# Fitting a minibinder to the acidic face of an acyl carrier protein

The site on this Streptomyces acyl carrier protein posed a mixed chemical problem: exposed leucine and valine side chains lay among aspartates and glutamates. A binder had to cover the nonpolar surface while leaving the carboxylates access to water or polar partners.

Target sequence: MMHAFEERIAKVLSTDFEITPDAVDSDVTLALLKFDSLTLVELALVLEKEFGITVEEGELTDTMTIGDTAALVAAKGTAVR

Starting minibinder, 77 residues: MANILRKIYRLRRRIAESPPGSPEAREAERQLDRLLGIASYLRILENGPASVSRLGRRRAERVADDVTPEEIRRALA

This is the structural model for those sequences.
Amino acid sequence: MMHAFEERIAKVLSTDFEITPDAVDSDVTLALLKFDSLTLVELALVLEKEFGITVEEGELTDTMTIGDTAALVAAKGTAVR
Amino acid sequence: MANILRKIYRLRRRIAESPPGSPEAREAERQLDRLLGIASYLRILENGPASVSRLGRRRAERVADDVTPEEIRRALA
Repeated sequence: MMHAFEERIAKVLSTDFEITPDAVDSDVTLALLKFDSLTLVELALVLEKEFGITVEEGELTDTMTIGDTAALVAAKGTAVR
Repeated sequence: MANILRKIYRLRRRIAESPPGSPEAREAERQLDRLLGIASYLRILENGPASVSRLGRRRAERVADDVTPEEIRRALA
């Protein structure tokens, strides 16, 4: 279940942010992937469109891991269901 | 840069609070795309094209042809 969200997020990272799948792991932080404030906004926008969710200011930060990001998406997607 | 990002978040909220496809939502989406392009354009000027995402570079290209110093100053205010 959570693994599927991580796979979709990894695909977004590869496609739109040019991050190789080798660099992506559940425990890797967005900061380690070199996301800054601008790229965090870009990621939030892509996630909103990909998953039909709303990401509020401050909900997505560079201290979050890929796993944390997937959990955020899952929580918001479940609520919309 | 902080001011542009704050404006971007406000536009995102306006889009989310507006009826899908409404004139208000469409206008906010155009403004959002424009501000993202300006932010990316400025980041590229300062740090090079690798400092933004592929999406950011495409947005920056769209604004580069006609963005003015006045528009940039307004975005940064």

Every binding verdict here rested on predicted structures, so neither poses nor outcomes were measured.

In the starting model, binder Leu5, Tyr9 and Arg12 on helix 1 and Leu36, Ala39 and Arg43 on helix 2 covered the target's Leu38, Val41 and Leu45. The binder stretch from Ser53 to Arg59 met target residues Thr15 to Glu18 and Glu42. A script chose the mutations, and each variant was built on and compared with the incumbent, the best design so far.

## A16K

Variant A16K was predicted to preserve affinity. Binder Ala16, on helix 1, grazed target Thr54. Lysine also brushed target Glu48 and Ile53 but formed no salt bridge, and the starting design remained the incumbent.

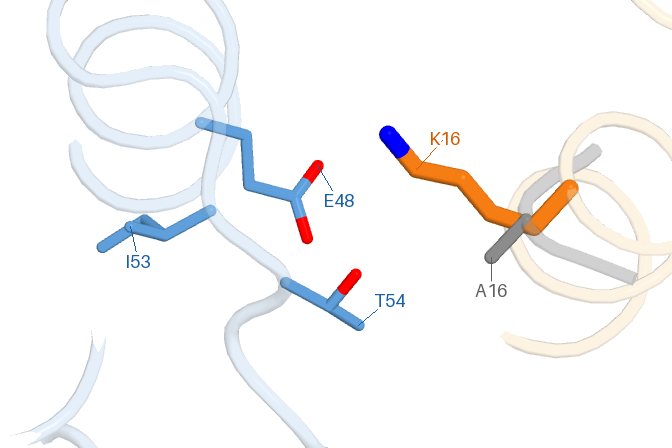
A16K beside target Glu48, Ile53 and Thr54, with the old side chain gray, the new one orange and target residues blue. In every panel, a dashed line is a polar contact in that particular model; the discussion ignores those that don't recur across predictions.

## R54K

The R54K variant was expected to bind on par with the incumbent and was not kept. On binder helix 3, Arg54 had hydrogen-bonded to the backbone of target Thr15 and formed a salt bridge with Glu18. Lysine retained only the packing against Glu18, suggesting that those polar links were dispensable here.

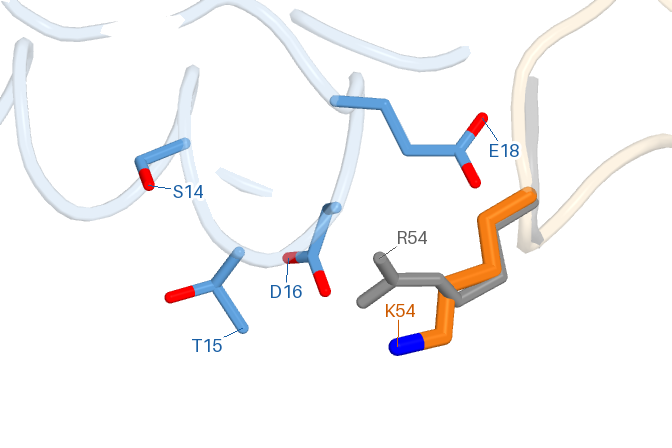
R54K beside target Thr15, Asp16 and Glu18.

## Y9T/R54I

Following Y9T/R54I, the binder was modelled to hold the target about as tightly as before. On helix 1, threonine kept Tyr9's contact with target Glu57 but lost Val41, while binder Leu5 lost target Ser37. Ile54 gave up arginine's polar links and lay against target Asp16 and Glu18. Neither mutation was retained.

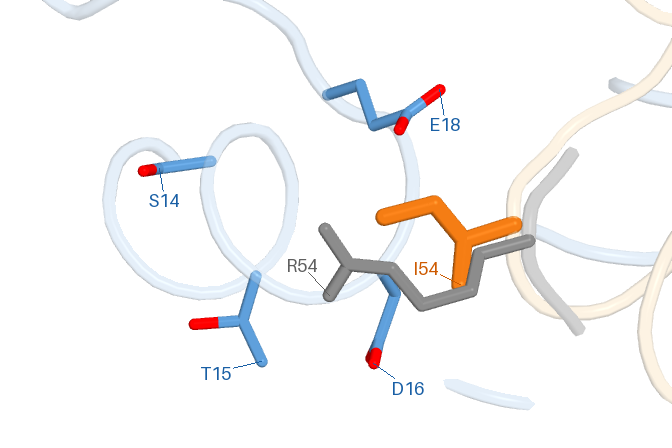
R54I beside target Thr15, Asp16 and Glu18.

## A39E/R57P

For A39E/R57P, predicted binding was far lower, and no reliable pose emerged. Binder Ala39, on helix 2, had rested against target Leu38, and Arg57, on helix 3, had paired with target Glu18. Glutamate plausibly suited that nonpolar contact and its acidic surroundings poorly, while proline removed a charge and could have distorted the helix. Either might explain the rejection.

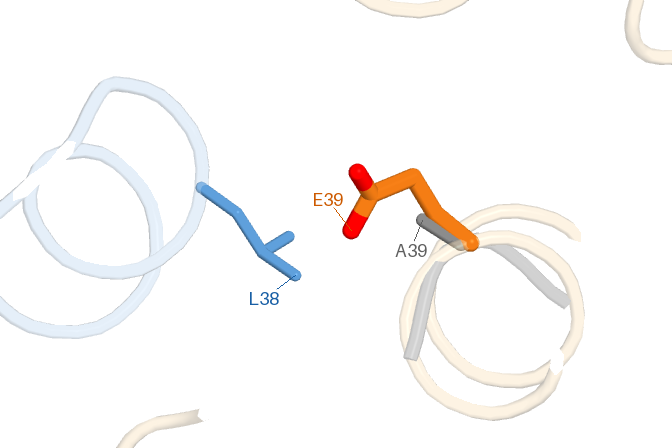
A39E near target Leu38, with the variant laid onto the earlier design's pose.

## A16V

Against the incumbent, A16V was a predicted tie and was set aside. Valine lost alanine's faint touch on target Thr54 and found no lasting partner. Together with A16K, this marked binder position 16 as probably peripheral.

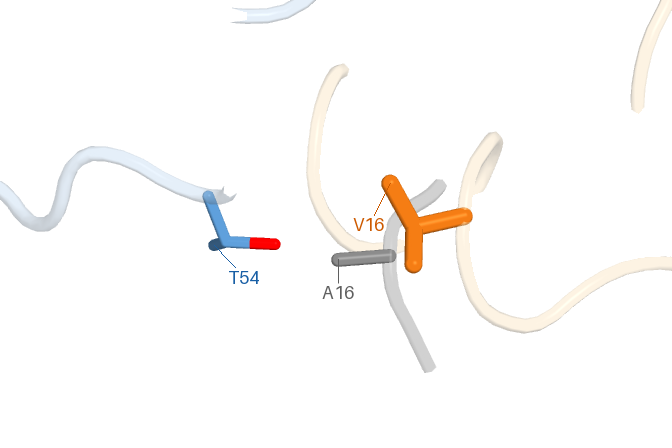
A16V near target Thr54.

## Y9R/S53I

Variant Y9R/S53I was computed to be affinity-preserving. Binder Arg9 lost target Val41 but gained a salt bridge with Glu57. In the binder's loop, Ile53 stayed against target Phe17 and replaced serine's hydrogen bond to Glu42 with packing, while binder Leu55 left target Asp16. Gains and losses may have cancelled, and the incumbent stood.

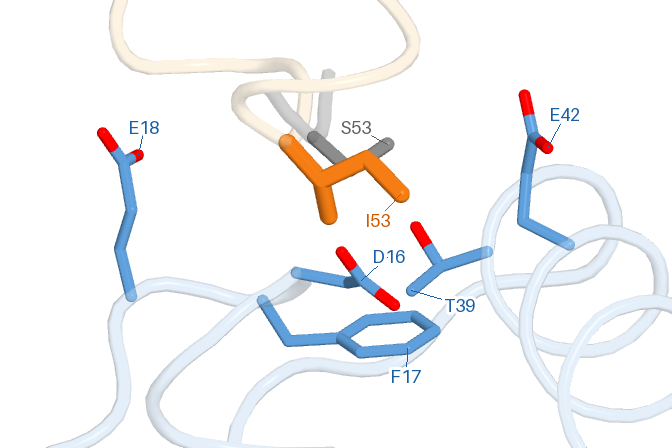
S53I among target Asp16, Phe17, Glu18, Thr39 and Glu42.

## R6Q/I8R

The R6Q/I8R variant was expected to bind far more weakly and could not be placed with confidence. These helix 1 residues had only skimmed the target, Arg6 at Glu57 and Ile8 at Val41, so the contacts explained little. Arginine at position 8 might have disrupted nonpolar packing, but its effect was not separated from the charge lost at position 6. Both were discarded.

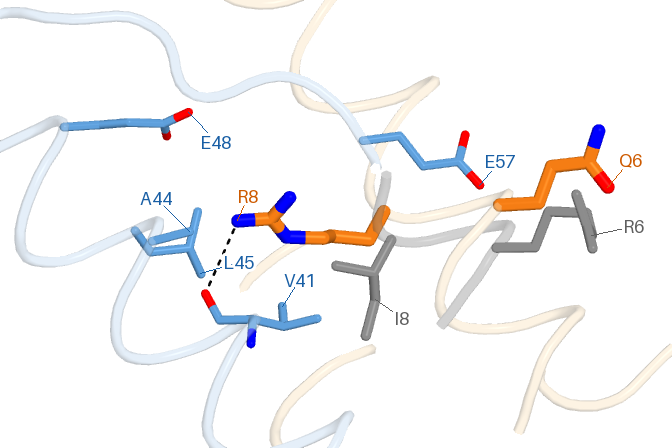
R6Q/I8R near target Val41, Ala44, Leu45, Glu48 and Glu57.

## R43K/G56S

Following R43K/G56S, the binder was predicted to bind about as tightly as the incumbent, which stayed. Lys43 on helix 2 preserved the salt bridge to target Asp36 but lost Leu38. Ser56 on helix 3 hydrogen-bonded to target Glu42, as the glycine backbone had, so both carboxylates still had partners.

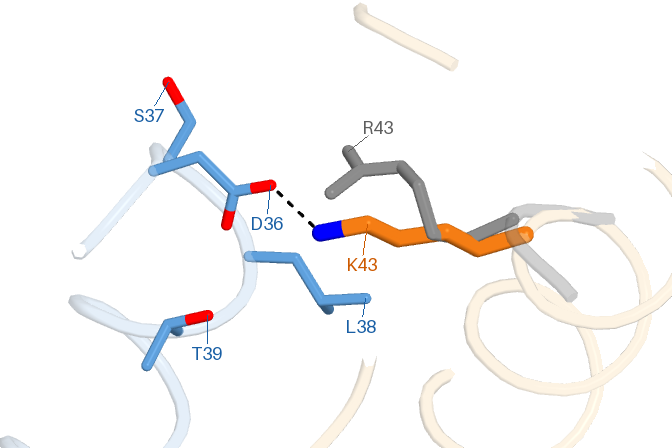
R43K beside target Asp36, Ser37, Leu38 and Thr39.

## L32N

For L32N, computed binding was steady. Leucine and asparagine alike made only glancing contact from helix 2 with target Leu45. Binder Ala39 lost its contact with target Leu38 at no evident cost, and the mutation was not adopted.

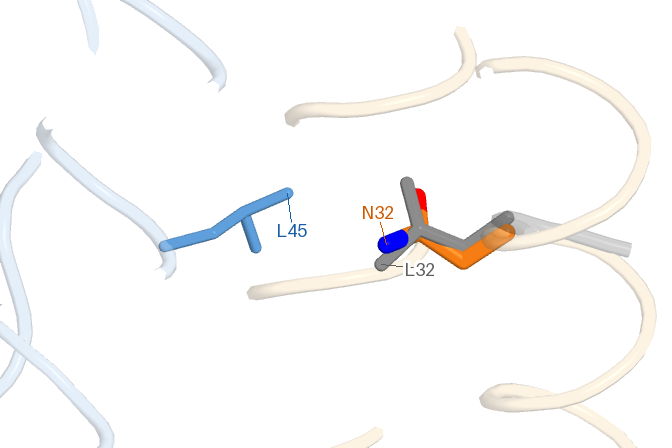
L32N near target Leu45.

## Y9Q/S40L

Against the incumbent, Y9Q/S40L won by a wide margin on predicted binding, and both mutations were carried forward. On helix 2, Ser40 had scarcely reached target Leu38 and Glu42, whereas leucine packed against both, plausibly burying more nonpolar surface. Gln9 kept target Glu57 and gave up Val41.

Elsewhere, binder Ser53 gained a backbone hydrogen bond to target Glu42, and binder Arg54 replaced Leu55 against target Asp16. Leu40 offered the more obvious chemical explanation, but this variant alone could not divide the credit.

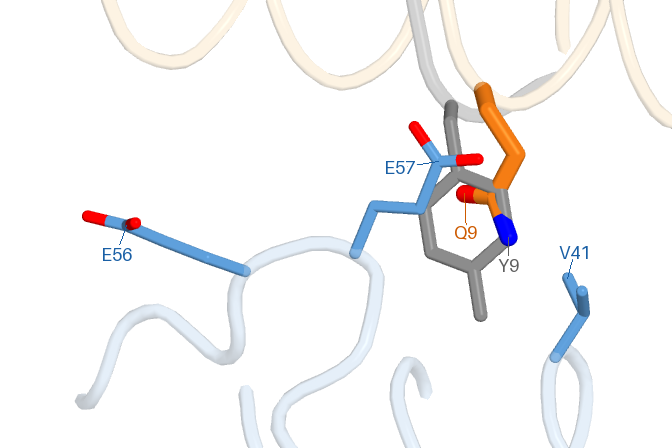
Y9Q beside target Val41, Glu56 and Glu57.

## A39S/V52L

Variant A39S/V52L was predicted to lower affinity and was dropped. Ser39 still met target Leu38, though it brought a hydroxyl to a nonpolar contact. In the binder's loop, Leu52 brushed target Glu18 where valine had brushed Glu42. The new Ser53 backbone bond and Arg54's packing against target Asp16 disappeared, perhaps outweighing contacts gained by binder Leu32 and Gly56. Neither mutation was tested alone.

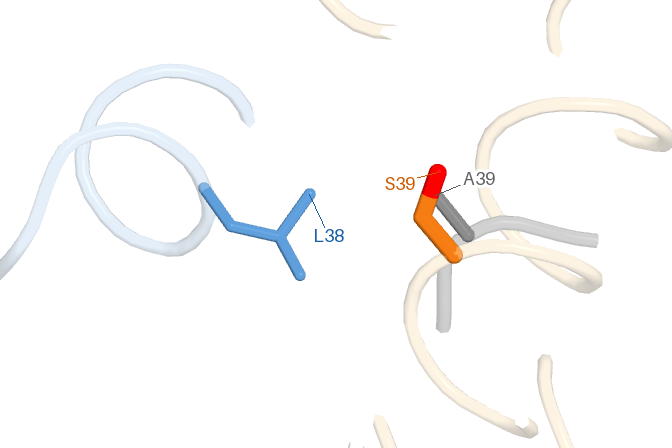
A39S beside target Leu38.

## R13Q

The R13Q variant was expected to match the incumbent's binding and was not kept. Binder Arg13 on helix 1, initially paired with target Glu56, by now formed a salt bridge with Glu57. Glutamine made no persistent contact, suggesting that this ion pair contributed little.

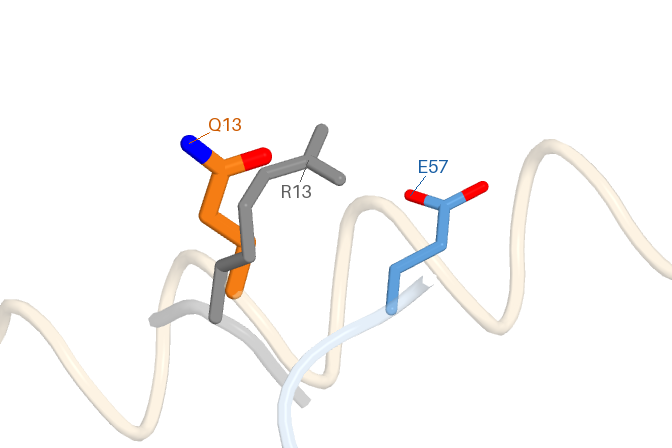
R13Q near target Glu57.

## R54Y

Following R54Y, the binder was modelled to bind less tightly, so arginine stayed. Tyrosine kept the backbone-to-backbone hydrogen bond with target Asp16 but lost the Thr15 bond, the Glu18 salt bridge and packing against Asp16 and Glu18. Lysine and isoleucine, tolerated in the earlier background, had both stayed against Glu18, so lost packing may have mattered more than lost charge.

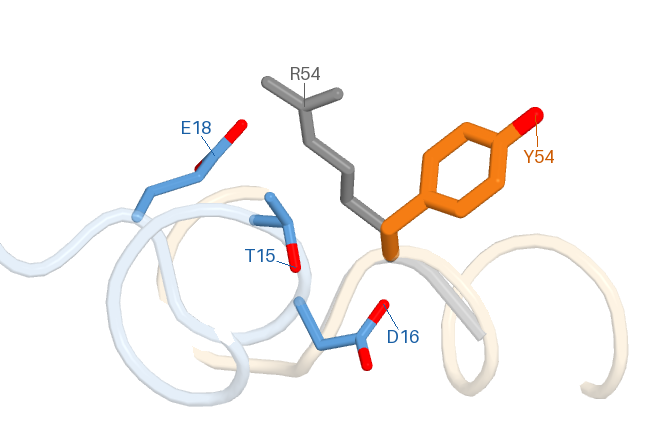
R54Y beside target Thr15, Asp16 and Glu18.

## Q9R/V52T

For Q9R/V52T, predicted binding was far lower, and the pair was rejected. Arg9 added a salt bridge to target Glu57, and Thr52 grazed target Glu18 instead of Glu42. Binder Leu32, Leu36 and Arg54 gained contacts, but Ser53 lost its hydrogen bonding to target Glu42 and Arg54 its backbone bond to target Asp16. Arg9 had been tolerated in Y9R/S53I, so a disturbed loop was the likelier cause, though unproven.

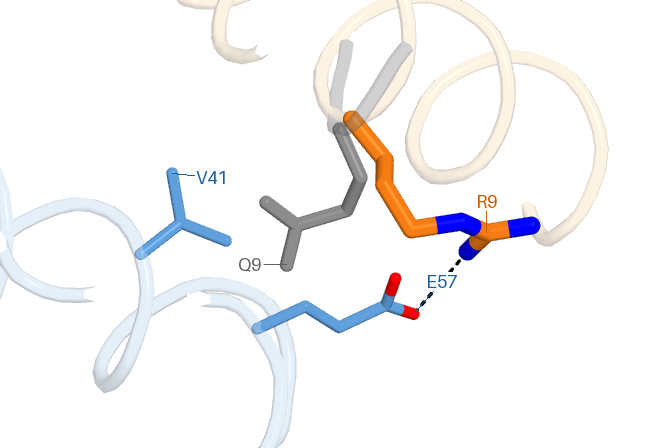
Q9R beside target Val41 and Glu57.

## L40V

Against the incumbent, L40V lost on predicted binding. The shorter valine still touched target Leu38 but no longer reached Glu42. Binder Ala39 lost Leu38 and Ser53 lost its backbone bond to Glu42, although Gly56 gained one. This single mutation supported a role for leucine's reach, and Leu40 stayed.

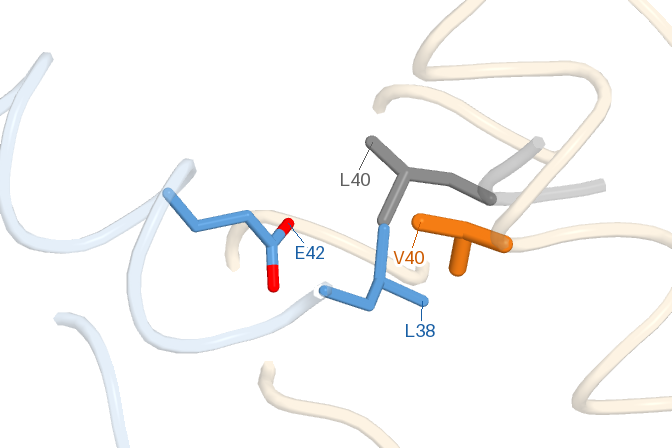
L40V beside target Leu38 and Glu42.

## R43H

Variant R43H was computed to enhance affinity and became the incumbent. Histidine replaced the salt bridge to target Asp36 with a hydrogen bond and, unlike the earlier lysine, remained against Leu38. Binder Gly56 gained a backbone bond to target Glu42, while Arg54 stopped packing against target Asp16. The compact ring may have fitted this boundary between acidic and nonpolar surface better than a long, flexible cation.

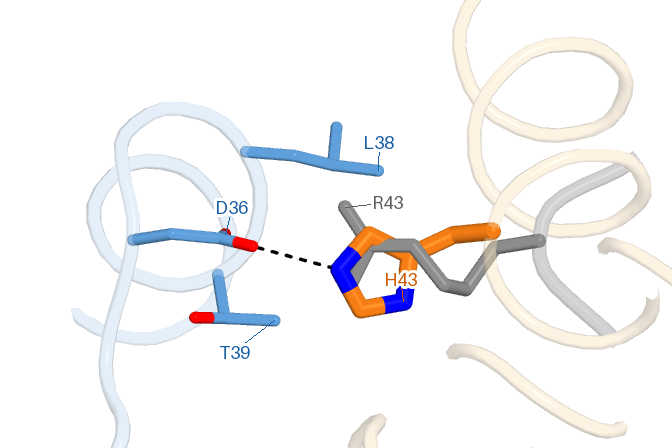
R43H beside target Asp36, Leu38 and Thr39.

## D66S

The D66S variant was expected to bind on par with the incumbent and was not adopted. Neither residue at this helix 3 position held a contact with the target, and removing a negative charge there brought no evident benefit.

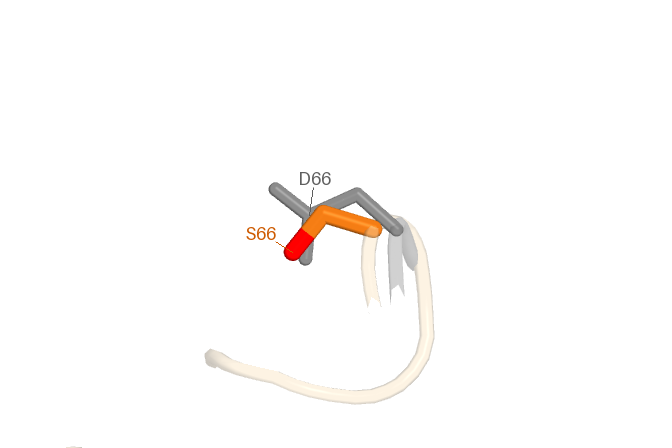
D66S, with no target residue close enough to draw.

## R73E

Following R73E, the binder was predicted to bind about as tightly as before, and the incumbent stood. Position 73, on helix 4, made no lasting target contact with either charge, which probably explained the tolerance.

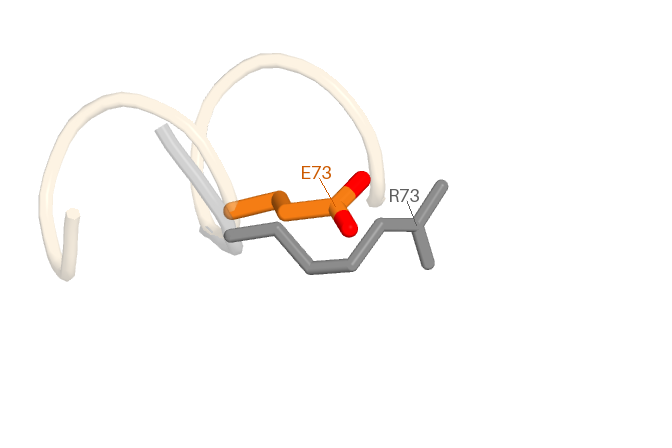
R73E, with no target residue near enough to show.

## L5P

For L5P, computed binding was far lower, and no dependable pose remained. Binder Leu5 had lain against target Ser37 and Leu38. Proline removed that side chain and a backbone NH, so lost packing, a disturbed helix 1 or both could have been responsible. Leucine stayed.

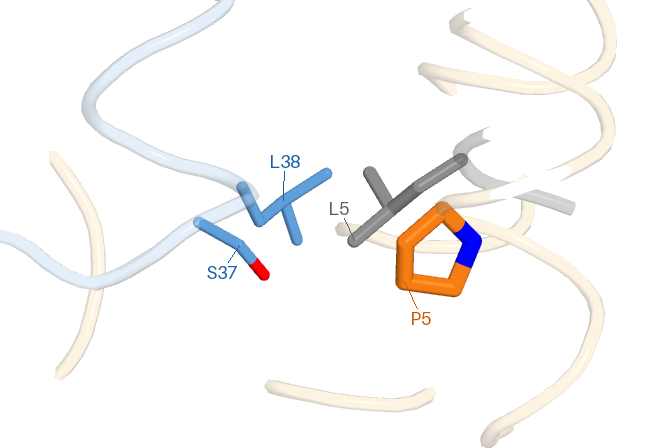
L5P near target Ser37 and Leu38.

## Y9Q/S40L/R43H and the target's preferences

The best design overall carried Y9Q/S40L/R43H. It had a confidently modelled interface and was predicted to bind far better than the start.

Final sequence: MANILRKIQRLRRRIAESPPGSPEAREAERQLDRLLGIALYLHILENGPASVSRLGRRRAERVADDVTPEEIRRALA

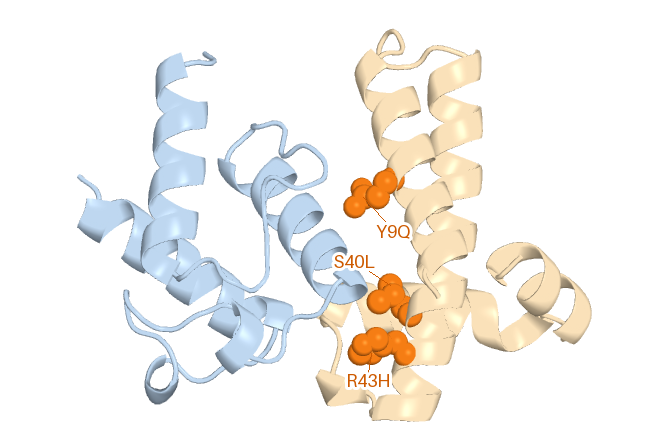
The whole final complex, with the target pale blue, the binder pale orange and the Y9Q/S40L/R43H side chains as orange spheres.

The predictions favored a binder that surrounded target Leu38 with Leu5, a small Ala39, Leu40 and His43. Position 40 did best with a nonpolar side chain long enough to reach target Glu42, and position 43 with a ring that could both pack and hydrogen-bond to target Asp36.

Along the acidic rim, the favored design bonded binder Ser53 and Gly56 to target Glu42 and set Arg54 and Arg57 against target Glu18. Binder Arg12 engaged target Leu45, Glu48 and Val55 but was never varied. Binder positions 13, 16, 32, 66 and 73 tolerated the mutations tried, and salt bridges alone were a poor guide to predicted affinity.

The predictions disfavored proline at binder position 5, valine at 40 and tyrosine at 54. Less certainly, because those mutations came in pairs, they also argued against polar residues at 39, proline at 57, R6Q/I8R and replacing Val52 beside the loop's hydrogen bonds.